The binder covers a broad face of the target, a DUF7738 domain-containing protein from Bacteroidaceae (the sequence may be a single domain of it). This face is built from arginine-bearing strands, a helix offering tryptophan and leucine, and two loops that each present a phenylalanine.

Target sequence: MTYNGKPFMPGMSIGELCEIFGHYERLAEPGIFIWDSMGIIMVSHDESGKGSAPVSRIMINWNIELSGFITDEDLKWLKNRCPRQYFTGKMIVGGAVLGRGMHMDDFLKKTNLKFNNNPFPLLYYCHLHDWDYTKAPIHRREEYYTYRIRKSEDGNDIENFDIAINSRGFGDPPYEGPEYEKYINHLD

The starting 65-residue minibinder: MRFIIIIKEDGLPDIYPVDLDVPPDTPDEEIIKILQKGVRELGFNPSNTTAIRESDGHVLSLKED

Computed backbone of the complex, before any changes:
Amino acid sequence: MTYNGKPFMPGMSIGELCEIFGHYERLAEPGIFIWDSMGIIMVSHDESGKGSAPVSRIMINWNIELSGFITDEDLKWLKNRCPRQYFTGKMIVGGAVLGRGMHMDDFLKKTNLKFNNNPFPLLYYCHLHDWDYTKAPIHRREEYYTYRIRKSEDGNDIENFDIAINSRGFGDPPYEGPEYEKYINHLD
Amino acid sequence: MRFIIIIKEDGLPDIYPVDLDVPPDTPDEEIIKILQKGVRELGFNPSNTTAIRESDGHVLSLKED
Repeated sequence: MTYNGKPFMPGMSIGELCEIFGHYERLAEPGIFIWDSMGIIMVSHDESGKGSAPVSRIMINWNIELSGFITDEDLKWLKNRCPRQYFTGKMIVGGAVLGRGMHMDDFLKKTNLKFNNNPFPLLYYCHLHDWDYTKAPIHRREEYYTYRIRKSEDGNDIENFDIAINSRGFGDPPYEGPEYEKYINHLD
Repeated sequence: MRFIIIIKEDGLPDIYPVDLDVPPDTPDEEIIKILQKGVRELGFNPSNTTAIRESDGHVLSLKED
């Protein structure tokens, strides 16, 4: 993935990501970094806030509206983590442009990534590996990236892009059989 | 059936609607298995996840074992 011609992924430090996106504007709590003016949220397990720990999740929000089914406590908690302005930039994801006001069907036609949305019809996901899956040690086969793209319920508009690094300790990944192989992607 | 999925894993409440194409009399145990698989495939831990049926507010825990 790139932003302004600069590649980025989870696993980079918050310091490295700040060189790409500019300095974060707010800490919602230790390890949750908010770019209020850019619609960006990043998560690391760096409780110190010093920016040395790897970022595990990056969220790009083209829609920042909160939706229902929220208790008053959850609403306060969500507002503390909600950016004030949506992202106005564009991303290249699997060779295709992803941005505000774009339709999911158009993105899916152009990307070289294989996405699934079952059983979550509004949430498209895929898994990526950056190594030769057939030759890697078994424990590395459980280390992968998950891309998640949310579309609007009323339209076909892209609302956010979310990428996380999955580490050892998530349950068995669906890496066996025909279902898993449908959605495995490589970064080259 | 329509559910609201609430995932509280990374200090962020990920809240998603989901429509399952299953018969109305599908047992809770079967629904839980389908949702657990989907949550794992999204890269989340099912043990941090709750599902609420929108029609009647029925709550399912996706906690494993």

The binder's second strand makes much of the contact, reaching from target Trp77 and Leu78 past Arg57 and Arg150 to Phe120, while its first helix rests against target Phe120, Leu123 and Tyr125. All structures and outcomes here are computed predictions, untested by experiment. Each candidate adds script-chosen substitutions to the baseline, the best binder so far.

## Candidate 1: positions 41 and 44

In p.Glu41Arg + p.Phe44Leu, the helix glutamate being replaced hydrogen-bonds to target Tyr125, and the loop phenylalanine lies against target Arg57 and Arg148. The candidate ranks level with the start, which remains the baseline. Arg41 finds target Glu179 and the Asn118 backbone, but Leu44 reaches only Arg148, so gains and losses may cancel.

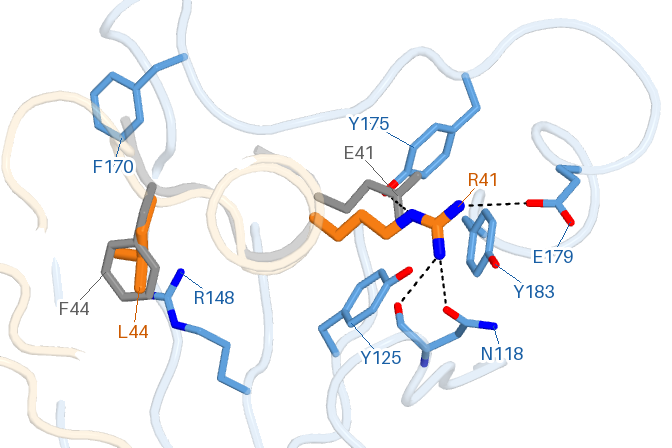
The p.Glu41Arg + p.Phe44Leu sites near target Tyr125, Arg148 and Glu179, with old side chains gray, new ones orange and target residues blue. The close-ups each come from a single predicted structure, whose polar contacts are dashed; the text counts only contacts that most of the models share.

## Candidate 2: positions 9 and 42

The pair p.Glu9Gln + p.Leu42Ile changes a strand glutamate with no steady partner and a helix leucine nestled among target Phe120, Leu123 and Tyr125. Predicted binding is about the same, and neither is kept. Gln9 stays unengaged and Ile42 retains the leucine's partners, suggesting that this patch accepts either branched side chain.

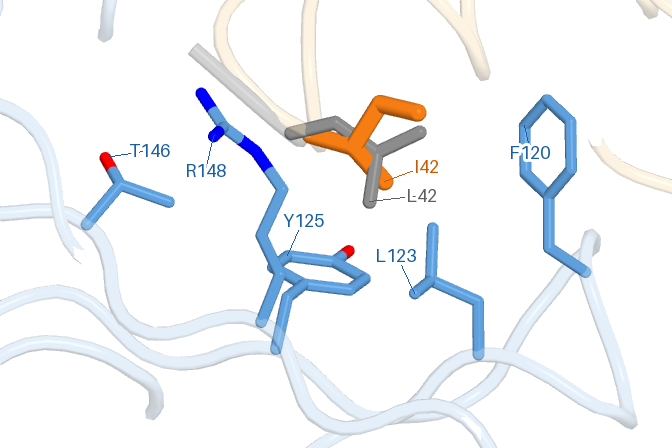
The p.Leu42Ile site with target Phe120, Leu123 and Tyr125.

## Candidate 3: positions 13 and 43

With p.Pro13Ile + p.Gly43Ile, isoleucines replace a strand proline resting on target Trp77 and Leu78 and a loop glycine grazing target Thr146, Arg148, Asn166 and Phe170. This candidate ranks far lower and is dropped. It cannot be placed reliably on the target, leaving no contacts to read. The loop may need glycine's small size or flexibility, but this pair alone cannot assign blame.

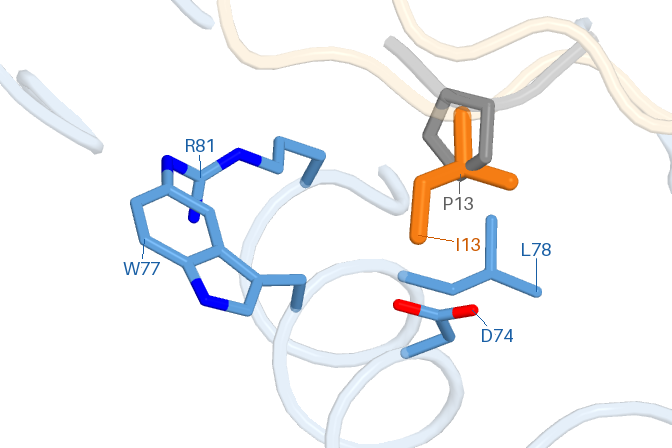
The p.Pro13Ile site with target Asp74, Trp77, Leu78 and Arg81.

## Candidate 4: positions 12 and 41

Next is p.Leu12Phe + p.Glu41Met. Binder Leu12, on the second strand, contacts target Ile32, Ile41, Val43 and Arg81, while Glu41 hydrogen-bonds to target Tyr125. The modelled interaction holds steady, as does the baseline. Phe12 trades Val43 for target Met59 and Trp62, and Met41 gives up that hydrogen bond while reaching target Pro174 and Tyr183. Extra packing may merely offset lost polar contacts.

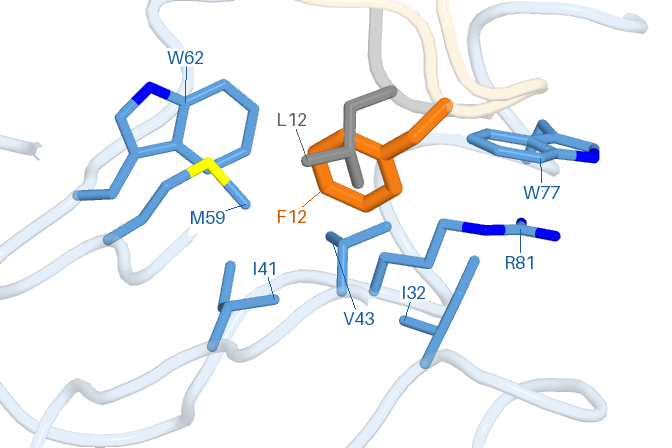
The p.Leu12Phe site among target Ile32, Ile41, Met59 and Trp62.

## Candidate 5: positions 12 and 16

The substitutions p.Leu12Gly + p.Tyr16Asn remove that leucine from its largely hydrophobic patch and shorten a strand tyrosine lying on target Leu123 and Arg150. The ranking hardly moves, so the baseline stands. Both new residues only brush the target, and binder Ile52 meets target Phe69. Neither original side chain appears essential.

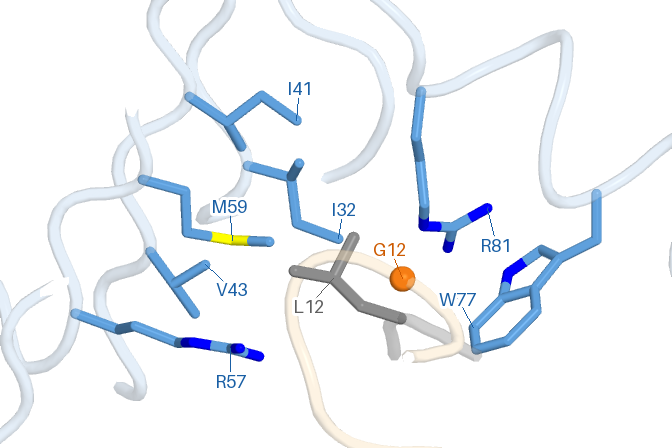
The p.Leu12Gly site with target Ile32, Val43, Trp77 and Arg81.

## Candidate 6: positions 12 and 20

In p.Leu12Tyr + p.Leu20Gln, the leucine against target Ile32 and Val43 changes along with a second strand leucine that skims target Pro119. The result is predicted to bind worse and is set aside. Tyr12 contacts target Ile41, Met59 and Arg81, and Gln20 hydrogen-bonds to the Pro119 backbone, while binder Ile34 leaves Pro119. The contacts offer no clear cause.

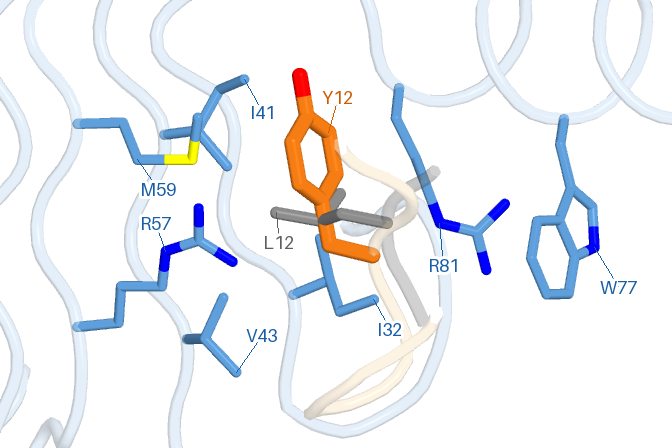
The p.Leu12Tyr site with target Ile41, Met59 and Arg81.

## Candidate 7: positions 13 and 16

Both halves of p.Pro13Ile + p.Tyr16Ile fall on the second strand, where the proline touches target Trp77 and Leu78 and the tyrosine touches target Leu123 and Arg150. The modelled interaction gets stronger, and this becomes the baseline. Ile13 adds target Asp74 to the proline's partners, and Ile16 keeps Leu123. Isoleucine suits strands and hydrophobic surfaces, which may help at either site. The result also points to p.Gly43Ile as the likely problem in candidate 3.

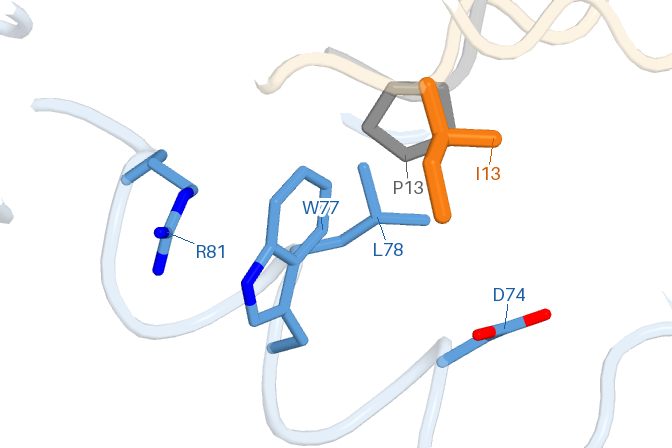
The p.Pro13Ile site beside target Asp74, Trp77 and Leu78.

## Candidate 8: position 2

On the first strand, p.Arg2Ile replaces an arginine salt-bridged to target Glu153. The candidate ranks lower, so arginine stays. Ile2 makes only glancing contact with Glu153, and the lost charge pairing is a plausible cause.

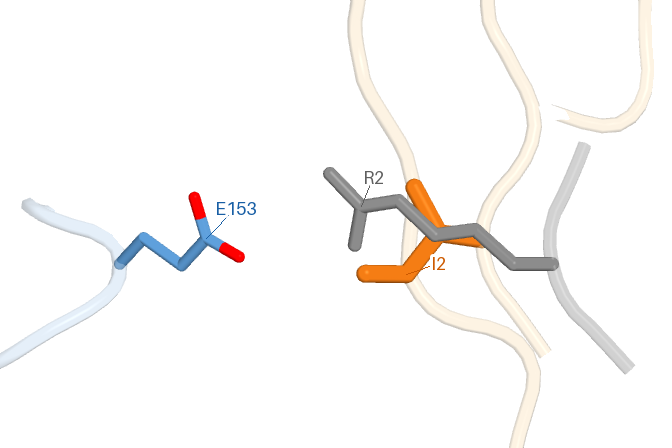
The p.Arg2Ile site with target Glu153.

## Candidate 9: positions 11 and 12

The pair p.Gly11Pro + p.Leu12Lys alters a loop glycine lightly touching target Glu29, Ile32, Trp77 and Arg81, and the leucine now against target Val43, Met59 and Arg81. It is predicted to bind about as well and is not adopted. The binder shifts, setting Pro11 against target Val43 and His45, with Lys12 just reaching target Ile165 and Asn166. This end of the interface seems to allow more than one arrangement.

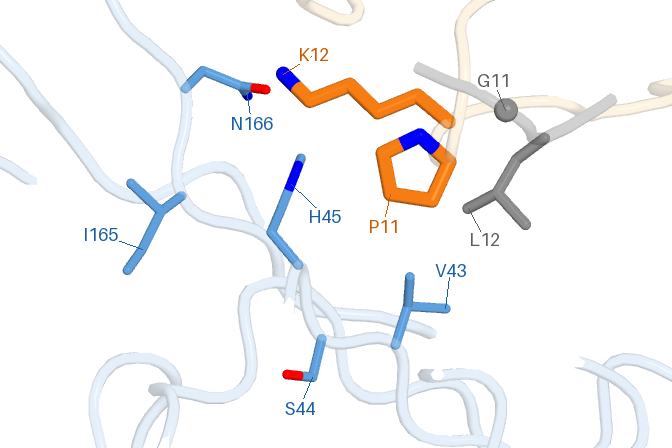
The p.Gly11Pro + p.Leu12Lys sites near target Val43, His45 and Asn166, with the old binder overlaid on the new pose.

## Candidate 10: positions 11 and 19

With p.Gly11Glu + p.Asp19Ala, the same lightly engaged glycine gains a charge, and a strand aspartate near the like-charged target Glu153 loses one. The modelled interaction gets weaker, and both are discarded. Glu11 only grazes target Trp77, and Ala19 the loop around target Phe120. Binder Ile15 loses its backbone hydrogen bond to target Arg150, and Ile16 leaves target Leu123, so a looser strand may outweigh any relief from repulsion.

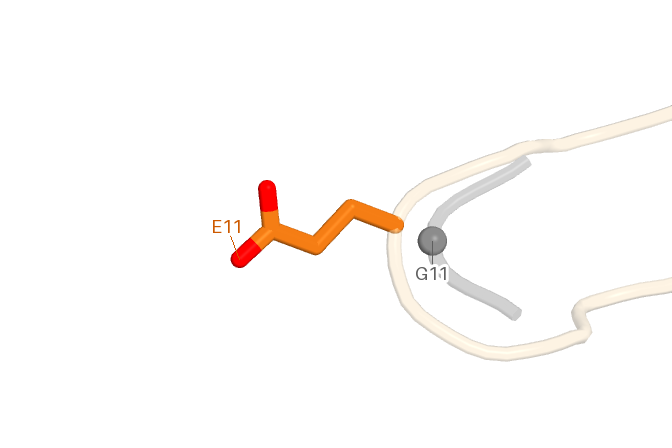
The p.Gly11Glu site, with the old binder overlaid on the new pose.

## Candidate 11: position 42

The single substitution p.Leu42Met changes the helix leucine contacting target Phe120, Leu123, Tyr125 and Arg148. Predicted binding is worse, and leucine remains. Met42 keeps the first three partners and the backbone hydrogen bond to Arg148, but no longer packs against that arginine. A branched, less flexible side chain probably fits this patch better.

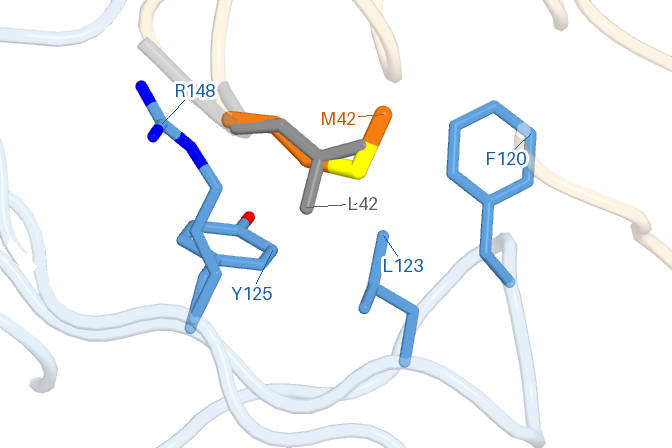
The p.Leu42Met site with target Phe120, Leu123, Tyr125 and Arg148.

## Candidate 12: position 53

On the third strand, p.Arg53Lys exchanges an arginine that scarcely reaches target Phe69. The candidate ranks alongside the baseline and is not kept. Lys53 has no lasting target contact, as might be expected of a conservative change at the periphery.

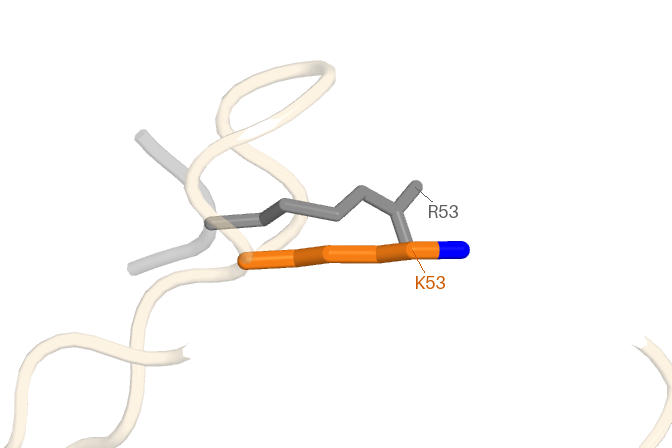
The binder's p.Arg53Lys site.

## Candidate 13: position 45

In p.Asn45Gly, a loop asparagine with no steady target partner loses its side chain. The design ranks lower, leaving the baseline in place. Gly45 sits at the fringe of target Arg168 and Phe170, which does not explain the drop. Asparagine may help hold the binder's own loop in shape.

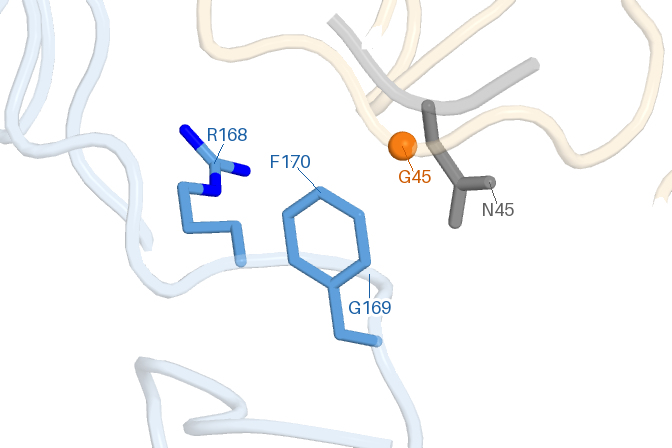
The p.Asn45Gly site near target Arg168, Gly169 and Phe170.

## Candidate 14: position 17

The substitution p.Pro17Glu replaces a second-strand proline in marginal contact with target Glu65 and Arg150. It is predicted to bind better and joins the baseline. Glu17 lies against target Leu122 and forms a salt bridge with Arg150, while binder Asp19 gains a backbone-to-backbone hydrogen bond with target Pro119. Binder Arg2 loses its bridge to target Glu153. Removing proline may let the strand settle against the target loop, so the gain need not come from charge.

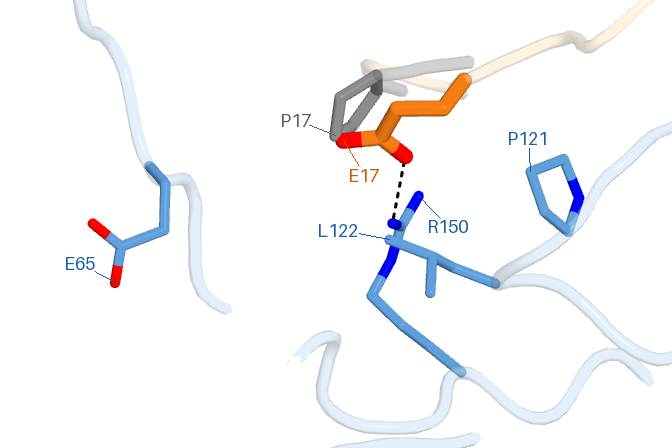
The p.Pro17Glu site with target Pro121, Leu122 and Arg150.

## Candidate 15: positions 38 and 42

Within the helix, p.Gly38Asn + p.Leu42Ile changes a glycine that just reaches target Phe120 and the leucine on target Phe120, Leu123 and Tyr125. This candidate ranks higher, and both substitutions carry forward. Asn38 rests against target Pro119 and Phe120, Ile42 preserves the leucine's contacts, and binder Arg2 regains its salt bridge. Since p.Leu42Ile appears in the neutral candidate 2, added packing at 38 is the likelier contributor, although it is never tested alone.

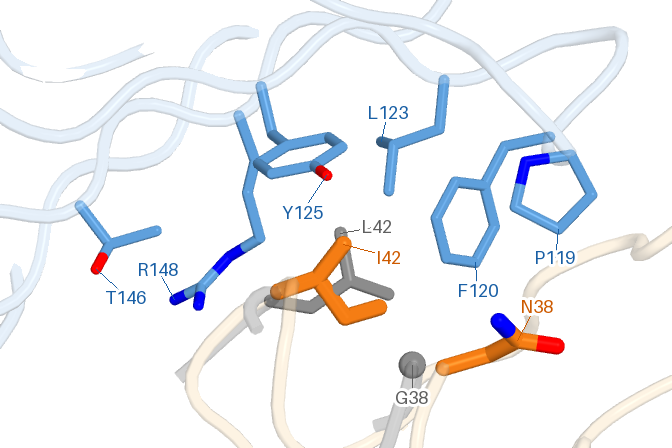
The p.Gly38Asn + p.Leu42Ile sites with target Pro119, Phe120, Leu123 and Tyr125.

## Candidate 16: positions 4 and 24

The pair p.Ile4Val + p.Pro24Asp trims a first-strand isoleucine on target Phe69 and replaces a loop proline with no steady partner. The modelled interaction is essentially unchanged, and the baseline stays. Val4 still reaches Phe69 and Asp24 remains unengaged, so the missing methyl group seems dispensable.

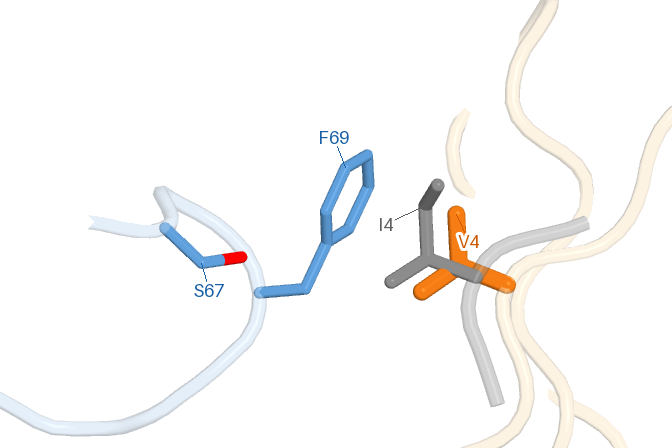
The p.Ile4Val site with target Ser67 and Phe69.

## Candidate 17: positions 11 and 17

In p.Gly11Gln + p.Glu17Gln, the outgoing glycine has a backbone hydrogen bond to target Arg81, while the glutamate touches target Pro121 and Leu122 and pairs with Arg150. The rank is about equal, and neither is retained. Gln11 keeps its backbone bond and adds target Glu29 and Trp77, whereas Gln17 holds only Pro121. Either the salt bridge matters little or the new packing compensates.

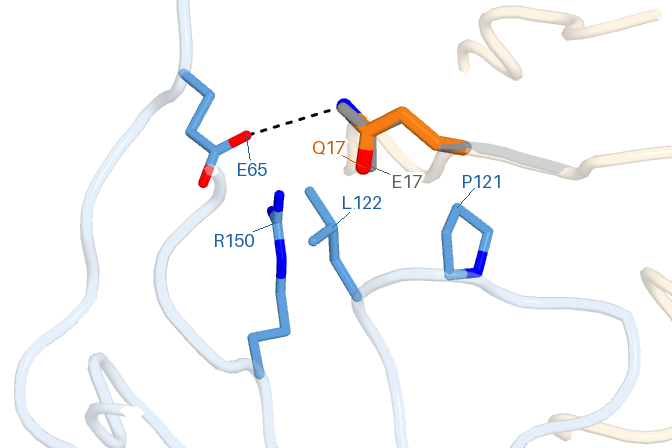
The p.Glu17Gln site with target Pro121, Leu122 and Arg150.

## Candidate 18: positions 18 and 19

On the second strand, p.Val18Leu + p.Asp19Leu changes a valine against target Pro119 and Phe120 and an aspartate against target Pro121. Predicted binding stays level, and the baseline holds. Leu18 keeps both partners, and Leu19 loses Pro121 but preserves the backbone hydrogen bond with Pro119, which probably matters more here than the side chain.

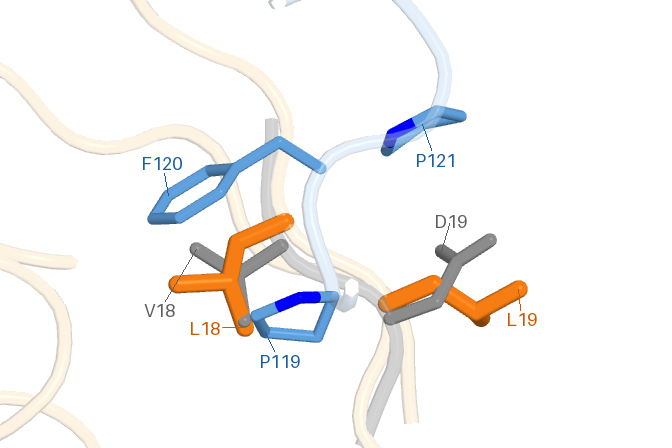
The p.Val18Leu + p.Asp19Leu sites with target Pro119, Phe120 and Pro121.

## The resulting design

The best design is candidate 15, carrying p.Pro13Ile + p.Tyr16Ile + p.Pro17Glu + p.Gly38Asn + p.Leu42Ile. It ranks far higher than the start, and its interface is predicted with confidence.

Final sequence: MRFIIIIKEDGLIDIIEVDLDVPPDTPDEEIIKILQKNVREIGFNPSNTTAIRESDGHVLSLKED

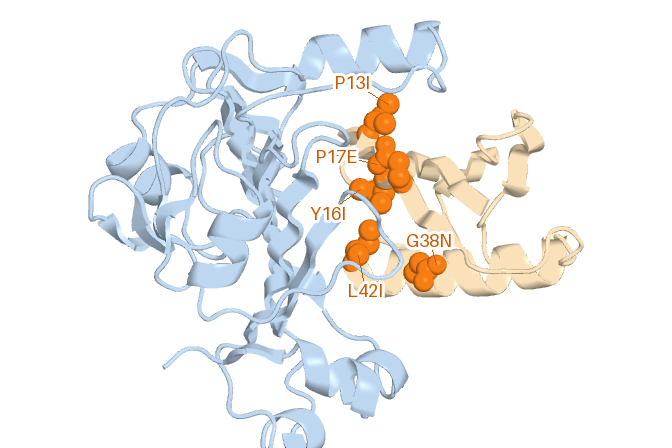
The whole final complex, with the target pale blue, the binder pale orange and side chains that differ from the start as orange spheres.

The predictions favor a proline-free second strand with branched hydrophobic side chains: binder Ile13 on target Trp77 and Leu78, Ile15 on target Ile70, and Ile16 and Val18 around target Phe120. Binder position 17 suits glutamate beside target Arg150, though its charge is not shown to be essential, and the backbone at 19 pairs with target Pro119. In the binder's helix, the favored combination is asparagine at 38 against target Pro119 and Phe120, with a branched aliphatic residue at 42 against target Phe120, Leu123 and Tyr125.

Around this core, binder Arg2 is preferred over isoleucine opposite target Glu153. Binder Lys8 and Asp14 pair with target Asp74 and Arg57, respectively, but are never varied. Binder position 12 is fairly permissive despite its contacts.

The predictions argue against methionine at binder position 42, glycine at 45 and, most strongly though by inference, a bulky residue such as isoleucine at 43. They also disfavor p.Leu12Tyr + p.Leu20Gln and p.Gly11Glu + p.Asp19Ala, without showing which member of each pair is responsible.